# Substitutions in a minibinder against a DUF3127 domain-containing protein

The target is a DUF3127 domain-containing protein.

Target sequence: MEVIGKVKLIGEVQAFGANGFRKRELVVTTDDQYPQMIMIEFVQDKCDLLNGYAVGQDVKVAINLRGREWISPQGDTKYFNSVQGWRIESLAQSGAQGENLPPVDQFQPASDISNEEPDDLPF

Starting binder sequence: SPYLEAASAEYDRMSIDELENELYDVLMIKSSPEALSGAEMEFLNKLMDLIYEKLKEKRAAAANQ

Computed backbone of the complex, before any changes:
Amino acid sequence: MEVIGKVKLIGEVQAFGANGFRKRELVVTTDDQYPQMIMIEFVQDKCDLLNGYAVGQDVKVAINLRGREWISPQGDTKYFNSVQGWRIESLAQSGAQGENLPPVDQFQPASDISNEEPDDLPF
Amino acid sequence: SPYLEAASAEYDRMSIDELENELYDVLMIKSSPEALSGAEMEFLNKLMDLIYEKLKEKRAAAANQ
């Protein structure tokens, strides 16, 4: 199961408790008609997977949906969900599209077209 | 508390990995405070403290192996 989109936010590593359970939040904006801002949690050693990423990158994030039924001491039943990330990869090399497409004239000797292209592979 | 005692016994039977997963679940529940009463939040705080204590004990036992 995967979330594909543009990195909106990369949180700092949060440590919980004396034993240092680590969590890190990633928010990805999906490329949908109604964009969704999906918060994805990376835990423990998976926090380090985010170190090479930045806001604005196009990414594919492998996820698990987590869910818990919880029955309170007062007998109330509640449901909680989270999105847990376990792999992330950049899609910048697989080709940006739209209005920000580099001016690729496919064969470029010194044409009068600007060579404005990203450092990353365009396709 | 009989609920905390039952939880303590269950946690004693868990591996370190299972108990870390339980901690994540407790943290996930606590991250929705509008879904919780004050008494429920207080109980979850006690569960979280209990999990930390059990993890400390289990990690110390593993380090002595």
């Amino acid at each position: 199961m995967e979330v594909i989109g543009k990195v909106k936010l990369i949180g700092e590593v949060q440590a919980f408790g004396a034993n240092g359970f680590r969590k890190r939040e990633l928010v990805v904006t999906t490329d949908d008609q109604y964009p969704q801002m999906i918060m994805i949690e990376f835990v423990q050693d998976k926090c380090d997977l985010l170190n090479g990423y930045a806001v604005g990158q196009d990414v594919k994030v492998a996820i698990n949906l987590r869910g818990r039924e919880w029955i309170s001491p007062q007998g109330d039943t509640k449901y909680f969900n989270s999105v847990q990330g376990w792999r992330i990869e950049s899609l910048a090399q697989s080709g940006a599209q739209g209005e920000n497409l580099p001016p690729v004239d496919q064969f470029q000797p010194a044409s009068d077209i600007s060579n404005e292209e990203p450092d990353d592979l365009p396709f | 508390s009989p609920y905390l005692e039952a939880a303590s016994a269950e946690y004693d039977r868990m591996s370190i990995d299972e108990l870390e997963n339980e901690l994540y679940d407790v943290l996930m529940i606590k991250s929705s405070p509008e879904a919780l009463s004050g008494a429920e939040m207080e109980f979850l705080n006690k569960l979280m403290d209990l999990i930390y204590e059990k993890l400390k004990e289990k990690r110390a036992a593993a380090a002595n192996q």

All structures and binding effects here are computed predictions, not measurements.

## The binder's loop and its flanking helices

The first mutant, I29P, replaces a helix 2 isoleucine that rests against target Trp70 and Phe80. Relative to the starting design, which serves as the initial baseline, it greatly weakens the predicted association. No reliable pose emerges, probably because proline lacks an amide hydrogen and disrupts the helix.

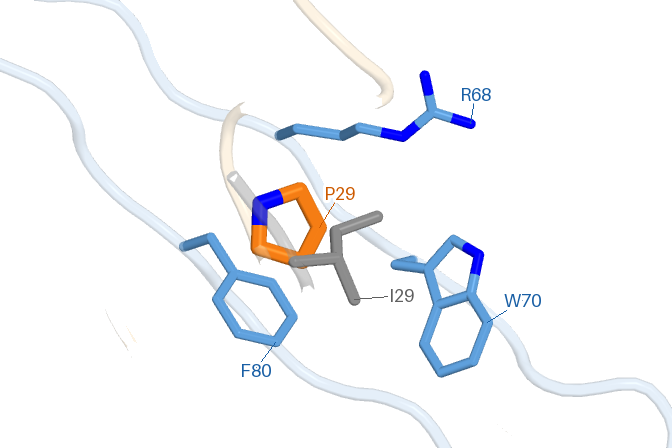
I29P beside target Arg68, Trp70 and Phe80, with the old side chain gray, the new one orange and target residues blue. Here and below, any dashes link polar atoms that lie close in one sampled model; the text follows the consensus of the predictions, so the two can differ.

A35L+R59K changes a loop alanine, which touches target Phe80 and hydrogen-bonds through its backbone to target Lys78, and a helix 3 arginine with no steady partner. The prediction looks like a wash, and the baseline stays. Binder Leu35 repeats the alanine's contacts and Lys59 meets target Asn19, apparently adding little.

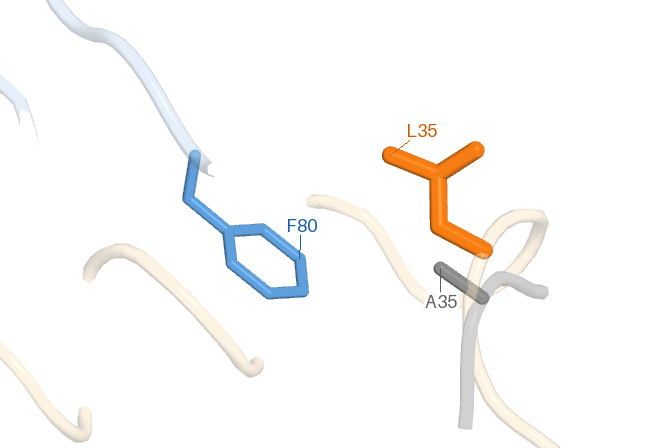
A35L beside target Phe80.

L44Y alters a helix 3 leucine that lies against target Trp70. The substitution is expected to leave the binder far less able to bind. The mutant cannot be placed with confidence; a rigid phenol ring may be too bulky for this spot.

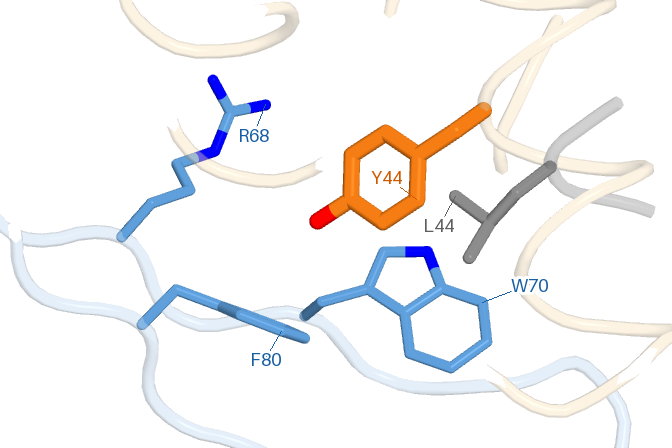
L44Y with target Arg68, Trp70 and Phe80.

E40Y replaces a helix 3 glutamate that touches target Trp70, hydrogen-bonds to target Ser72 and forms a salt bridge with target Lys78, close to the target's like-charged Asp76. Against the baseline, it loses on predicted affinity. Its pose is uncertain, but losing the salt bridge is a plausible cause.

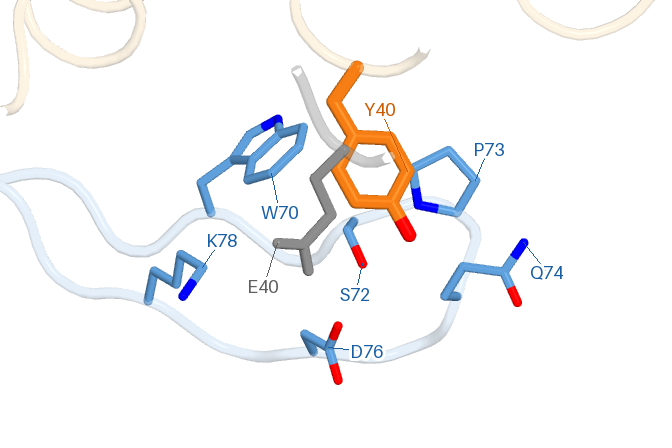
E40Y among target Trp70, Ser72, Asp76 and Lys78.

S37E+R59H changes a loop serine and the helix 3 arginine, neither in steady contact with the target. Together they weaken the modelled association. No dependable pose results, and the original contacts do not explain the loss.

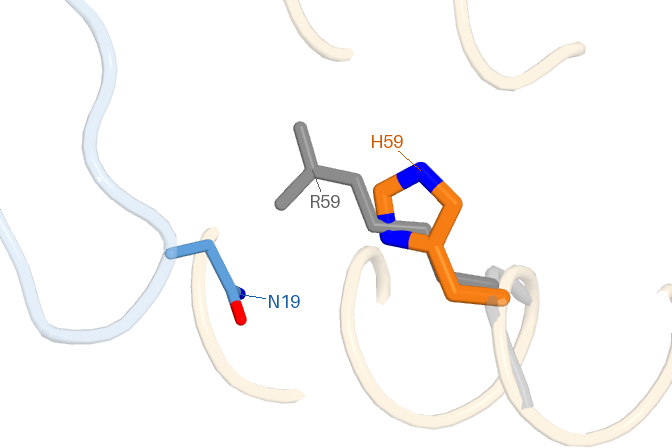
R59H near target Asn19, with the mutant laid onto the earlier design's pose.

## Helices 2 and 3 along the target's strands

Y24W+L27N alters a helix 2 tyrosine touching target Phe21, Val43 and Arg66, and a nearby leucine touching target Phe16 and Phe21. The mutant looks about even in the prediction and is not kept. Binder Trp24 retains target Phe21 and Arg66, while binder Asn27 only grazes the surface. The substitutions may each be tolerated or may offset one another.

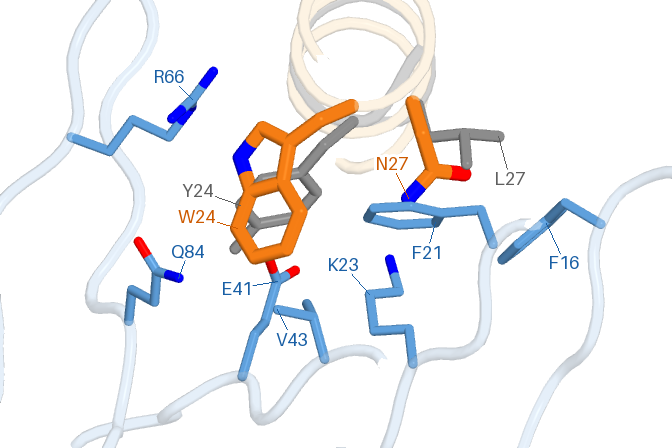
Y24W+L27N with target Phe16, Phe21, Lys23, Val43 and Arg66.

E40S puts a short hydroxyl side chain in place of the glutamate that engages target Trp70, Ser72 and Lys78. The binder is predicted to be less able to bind, and its placement is unresolved. Since small and large neutral replacements both fall short, the carboxylate probably matters.

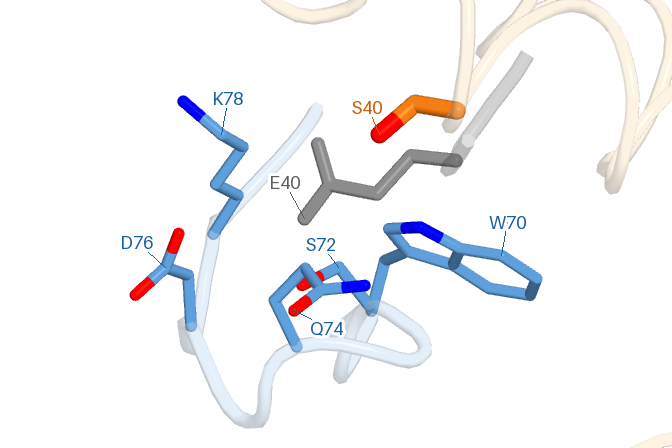
E40S among target Trp70, Ser72, Asp76 and Lys78.

D25E+I29L lengthens the helix 2 aspartate that pairs with target Arg66 and Arg68, and reshapes the side chain on target Trp70 and Phe80. The mutant loses to the baseline on computed affinity. With no trustworthy pose, disturbed salt bridges and poorer packing both remain possible reasons.

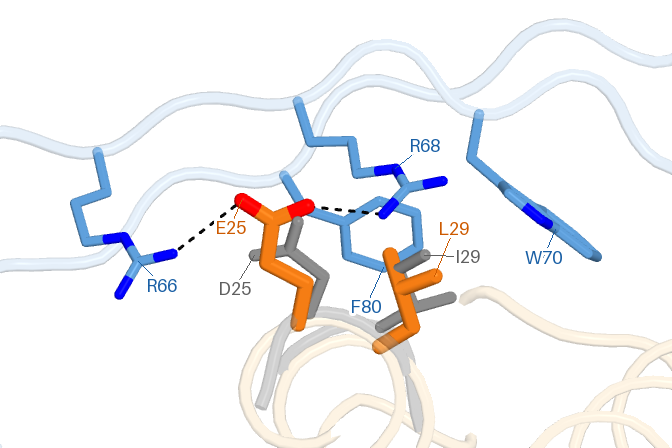
D25E+I29L with target Arg66, Arg68, Trp70 and Phe80.

## Around target Trp70 and Phe80

I29M exchanges the branched isoleucine on target Trp70 and Phe80 for a longer, unbranched side chain. It strengthens the predicted association and becomes the baseline. Binder Met29 touches the same rings, so the gain may reflect a closer fit by its flexible chain and polarizable sulfur.

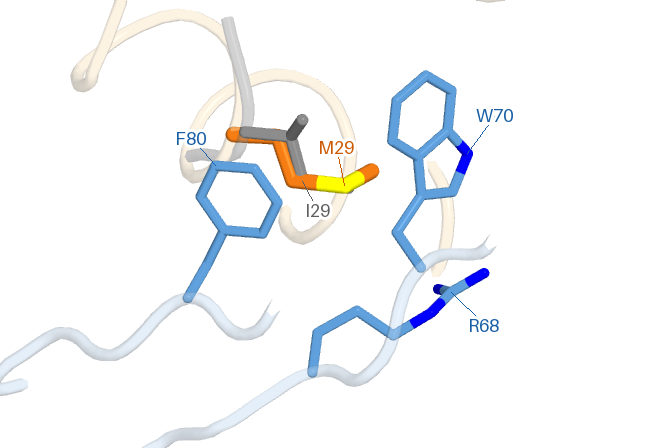
I29M beside target Arg68, Trp70 and Phe80.

F43Y adds a hydroxyl to the helix 3 ring lying against target Trp70 and Pro73. In the model it looks like neither a gain nor a loss, so phenylalanine stays. Tyrosine keeps the same partners, suggesting that the ring does the work.

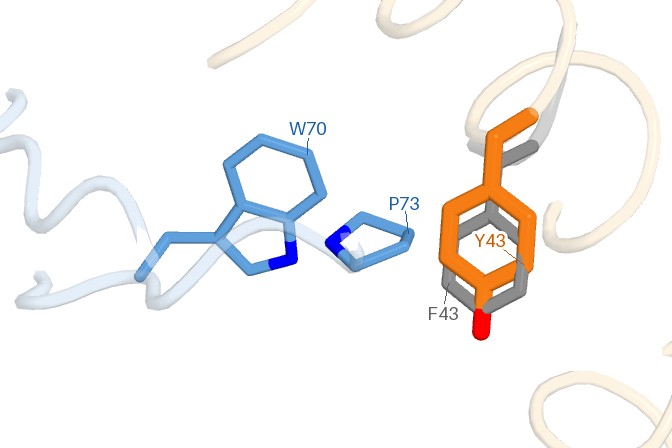
F43Y beside target Trp70 and Pro73.

A35Y replaces the loop alanine that contacts target Phe80 and bonds through its backbone to target Lys78. The mutant is expected to be far better able to bind and becomes the baseline. Binder Tyr35 keeps those contacts, leans on target Lys78 and hydrogen-bonds to the backbone of target Tyr79. Elsewhere, binder Tyr24 gains a hydrogen bond to target Ser82, and binder Ser32 leaves target Phe80. A hydroxyl-tipped ring likely offers a link to the strand that leucine cannot.

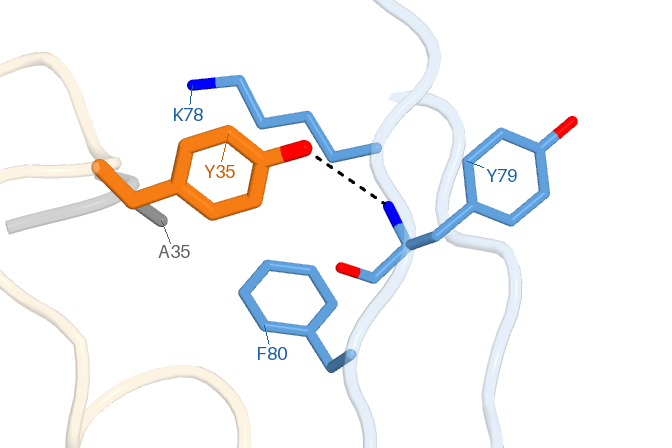
A35Y with target Lys78, Tyr79 and Phe80.

L23K+L44N puts polar residues in place of leucines that touch target Phe21 and Trp70, respectively. The mutant loses heavily on predicted affinity and has no well-defined pose. Either substitution could strip hydrophobic cover from a target ring, and their shares cannot be separated.

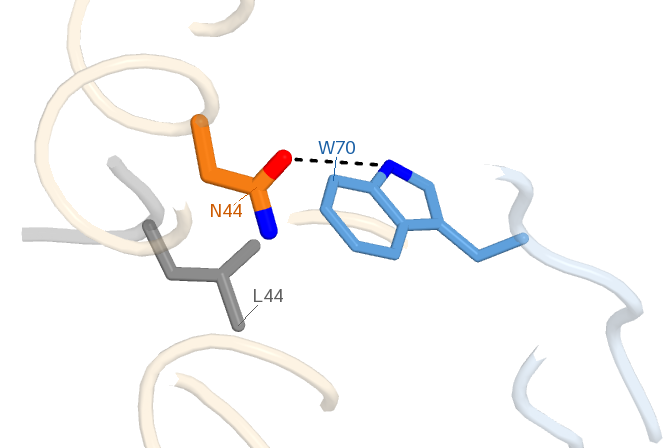
L44N beside target Trp70.

## Around target Phe16, Gly20 and Phe21

Y3H+Y52F changes a helix 1 tyrosine on target Pro73 and a helix 3 tyrosine on target Phe16 and Gly17. The pair strengthens the computed association, and both join the baseline. Binder His3 keeps the proline contact, while binder Phe52 extends its packing to target Gly20 and Phe21. Removing the hydroxyl may let that ring settle closer, although neither substitution is tested alone.

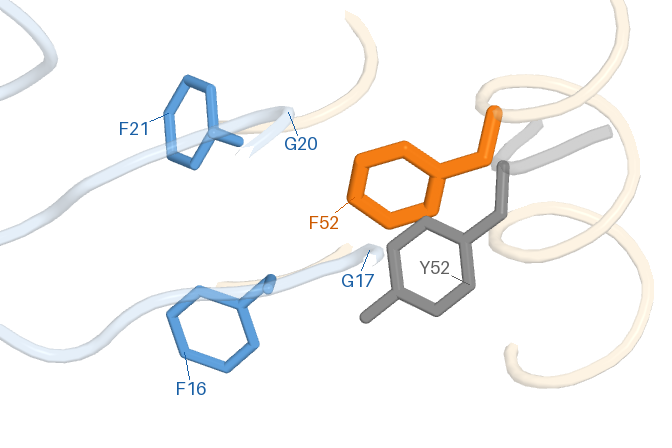
Y52F with target Phe16, Gly17, Gly20 and Phe21.

L44F+F52Q enlarges the leucine on target Trp70 and replaces the ring spanning target Phe16, Gly17, Gly20 and Phe21. The prediction looks like a large step backward. Binder Phe44 still touches the tryptophan, but binder Glu40 loses target Ser72. Binder Gln52 bonds to the backbone of target Phe16 and packs only against target Gly17. Crowding at one site and lost aromatic packing at the other may both contribute.

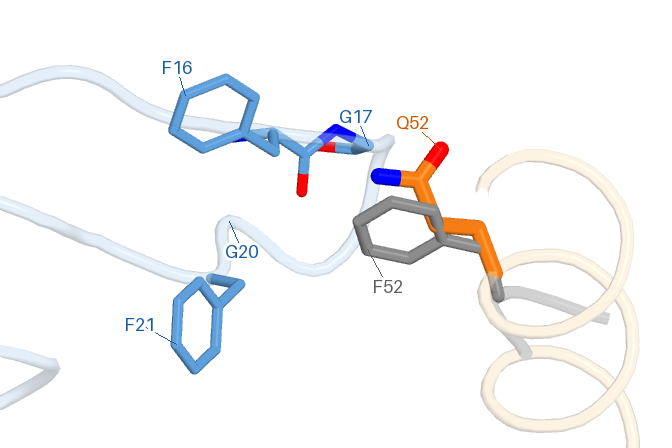
F52Q with target Phe16, Gly17, Gly20 and Phe21.

R59K shortens the helix 3 arginine, which in this baseline touches target Gly20 and hydrogen-bonds to its backbone. The binder is predicted to be about as able to bind, and arginine stays. The lysine finds no lasting partner, which suggests that this contact is worth little.

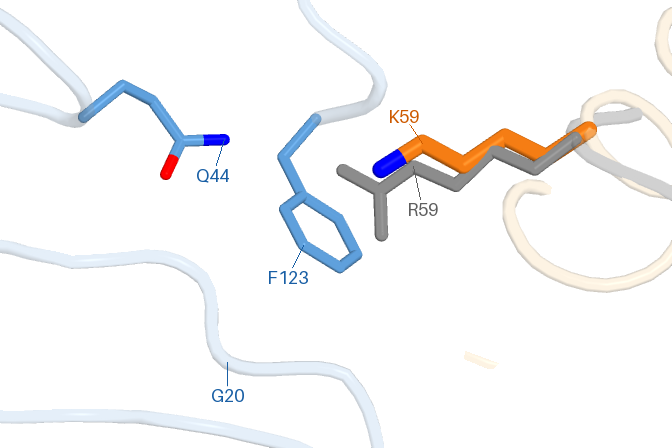
R59K with target Gly20, Gln44 and Phe123.

E20H replaces a helix 2 glutamate that hydrogen-bonds to target Gln44. The mutant ties on modelled affinity and is not carried forward. Histidine preserves the bond and reaches target Phe21, but binder Phe52 loses that same ring, perhaps making an even trade.

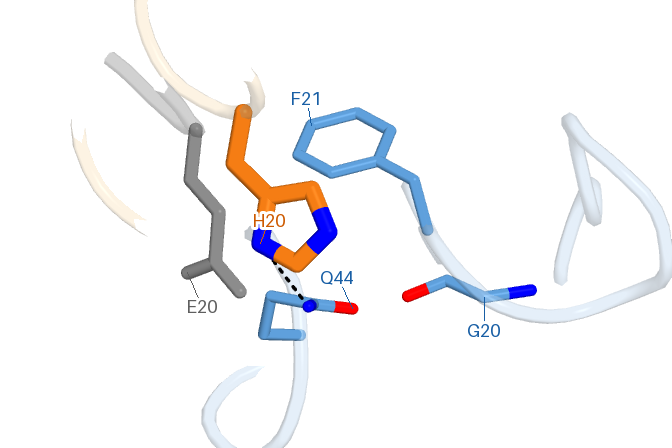
E20H with target Gly20, Phe21 and Gln44.

Y24A+R59L removes a helix 2 ring that touches target Phe21, Glu41, Val43 and Arg66 and hydrogen-bonds to target Glu41 and Ser82, along with the arginine on target Gly20. The pair weakens the predicted association. Binder Ala24 scarcely reaches the target, and Leu59 shifts to target Asn19. Binder Asn21 gains a backbone hydrogen bond to target Arg66, while binder Phe52 loses target Phe21. The missing tyrosine seems the likelier cause, though it is not isolated.

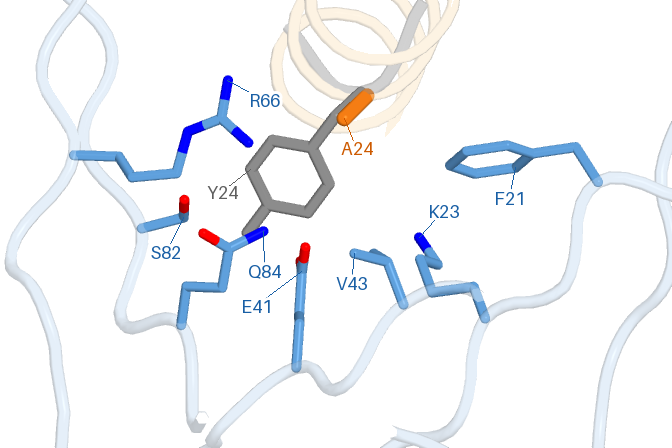
Y24A with target Phe21, Glu41, Val43, Arg66 and Ser82.

## The binder's loop and the adjoining part of helix 2

L36F enlarges a loop leucine that sits against target Phe80. The modelled result looks like a major setback. The new ring reaches target Trp70, Lys78 and Phe80, but binder Tyr35 loses its bond to target Tyr79. Binder Met28 trades target Phe80 and Asn81 for target Glu41, and binder Tyr24 adds packing on target Ser82. The ring appears to gain its contacts by displacing its neighbors.

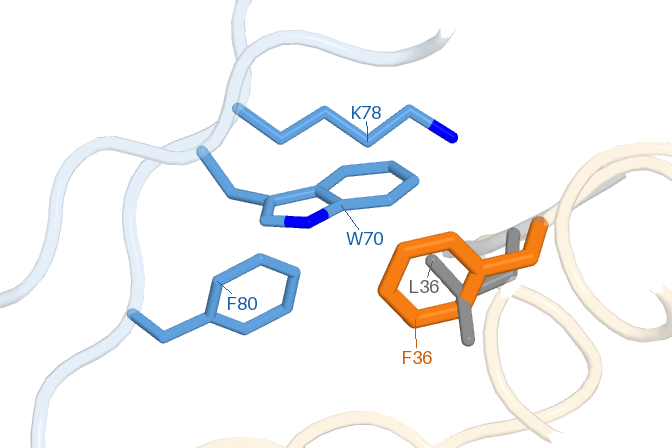
L36F with target Trp70, Lys78 and Phe80.

L27G+M29I removes the helix 2 side chain on target Phe16 and Phe21 and restores isoleucine against target Trp70 and Phe80. The binder is expected to be far less able to bind. Its Gly27 only brushes target Phe21, its Ile29 keeps both rings, and its Met48 now meets target Phe16. Binder Tyr35 and Glu40 stop packing against target Lys78, and the bond to target Tyr79 disappears. Giving up methionine probably contributes, and glycine may also loosen the helix.

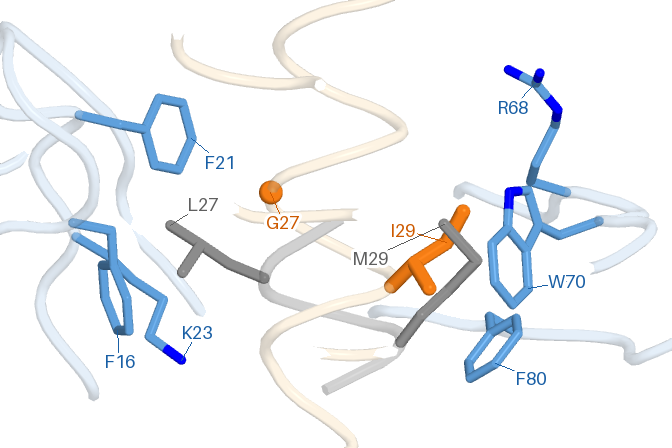
L27G+M29I with target Phe16, Phe21, Trp70 and Phe80.

## The whole interface

The best design carries Y3H+I29M+A35Y+Y52F. It has a confidently modelled interface and is predicted to bind far better than the starting design.

Final binder sequence: SPHLEAASAEYDRMSIDELENELYDVLMMKSSPEYLSGAEMEFLNKLMDLIFEKLKEKRAAAANQ

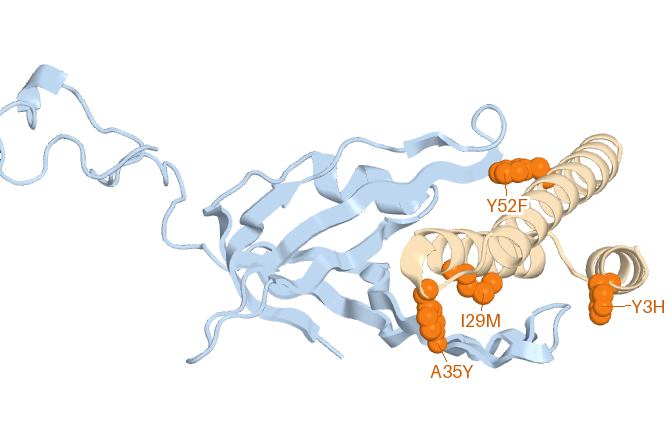
The final complex, with the target pale blue, the binder pale orange and side chains that differ from the start as orange spheres.

The predictions favor well-fitted hydrophobic side chains over the target's aromatic rings. Around target Trp70 and Phe80, that means a flexible methionine at binder position 29, leucines at 36 and 44, an aromatic ring at 43, and a tyrosine at 35 that also reaches the target backbone. Binder Leu23, Tyr24, Leu27 and Phe52 cover the patch at target Phe16 and Phe21, although the evidence there comes from paired substitutions.

The models also favor keeping acidic partners for the target's basic residues: binder Glu40 for target Lys78 and, less directly tested, binder Asp25 for target Arg66 and Arg68. Binder positions 20 and 59 appear more forgiving. The predictions argue against proline or glycine in the contacting part of helix 2, aromatic bulk at binder positions 36 and 44, and probably polar replacements at 23, 44 and 52. Above all, they disfavor a new contact that comes at the cost of its neighbors' fit.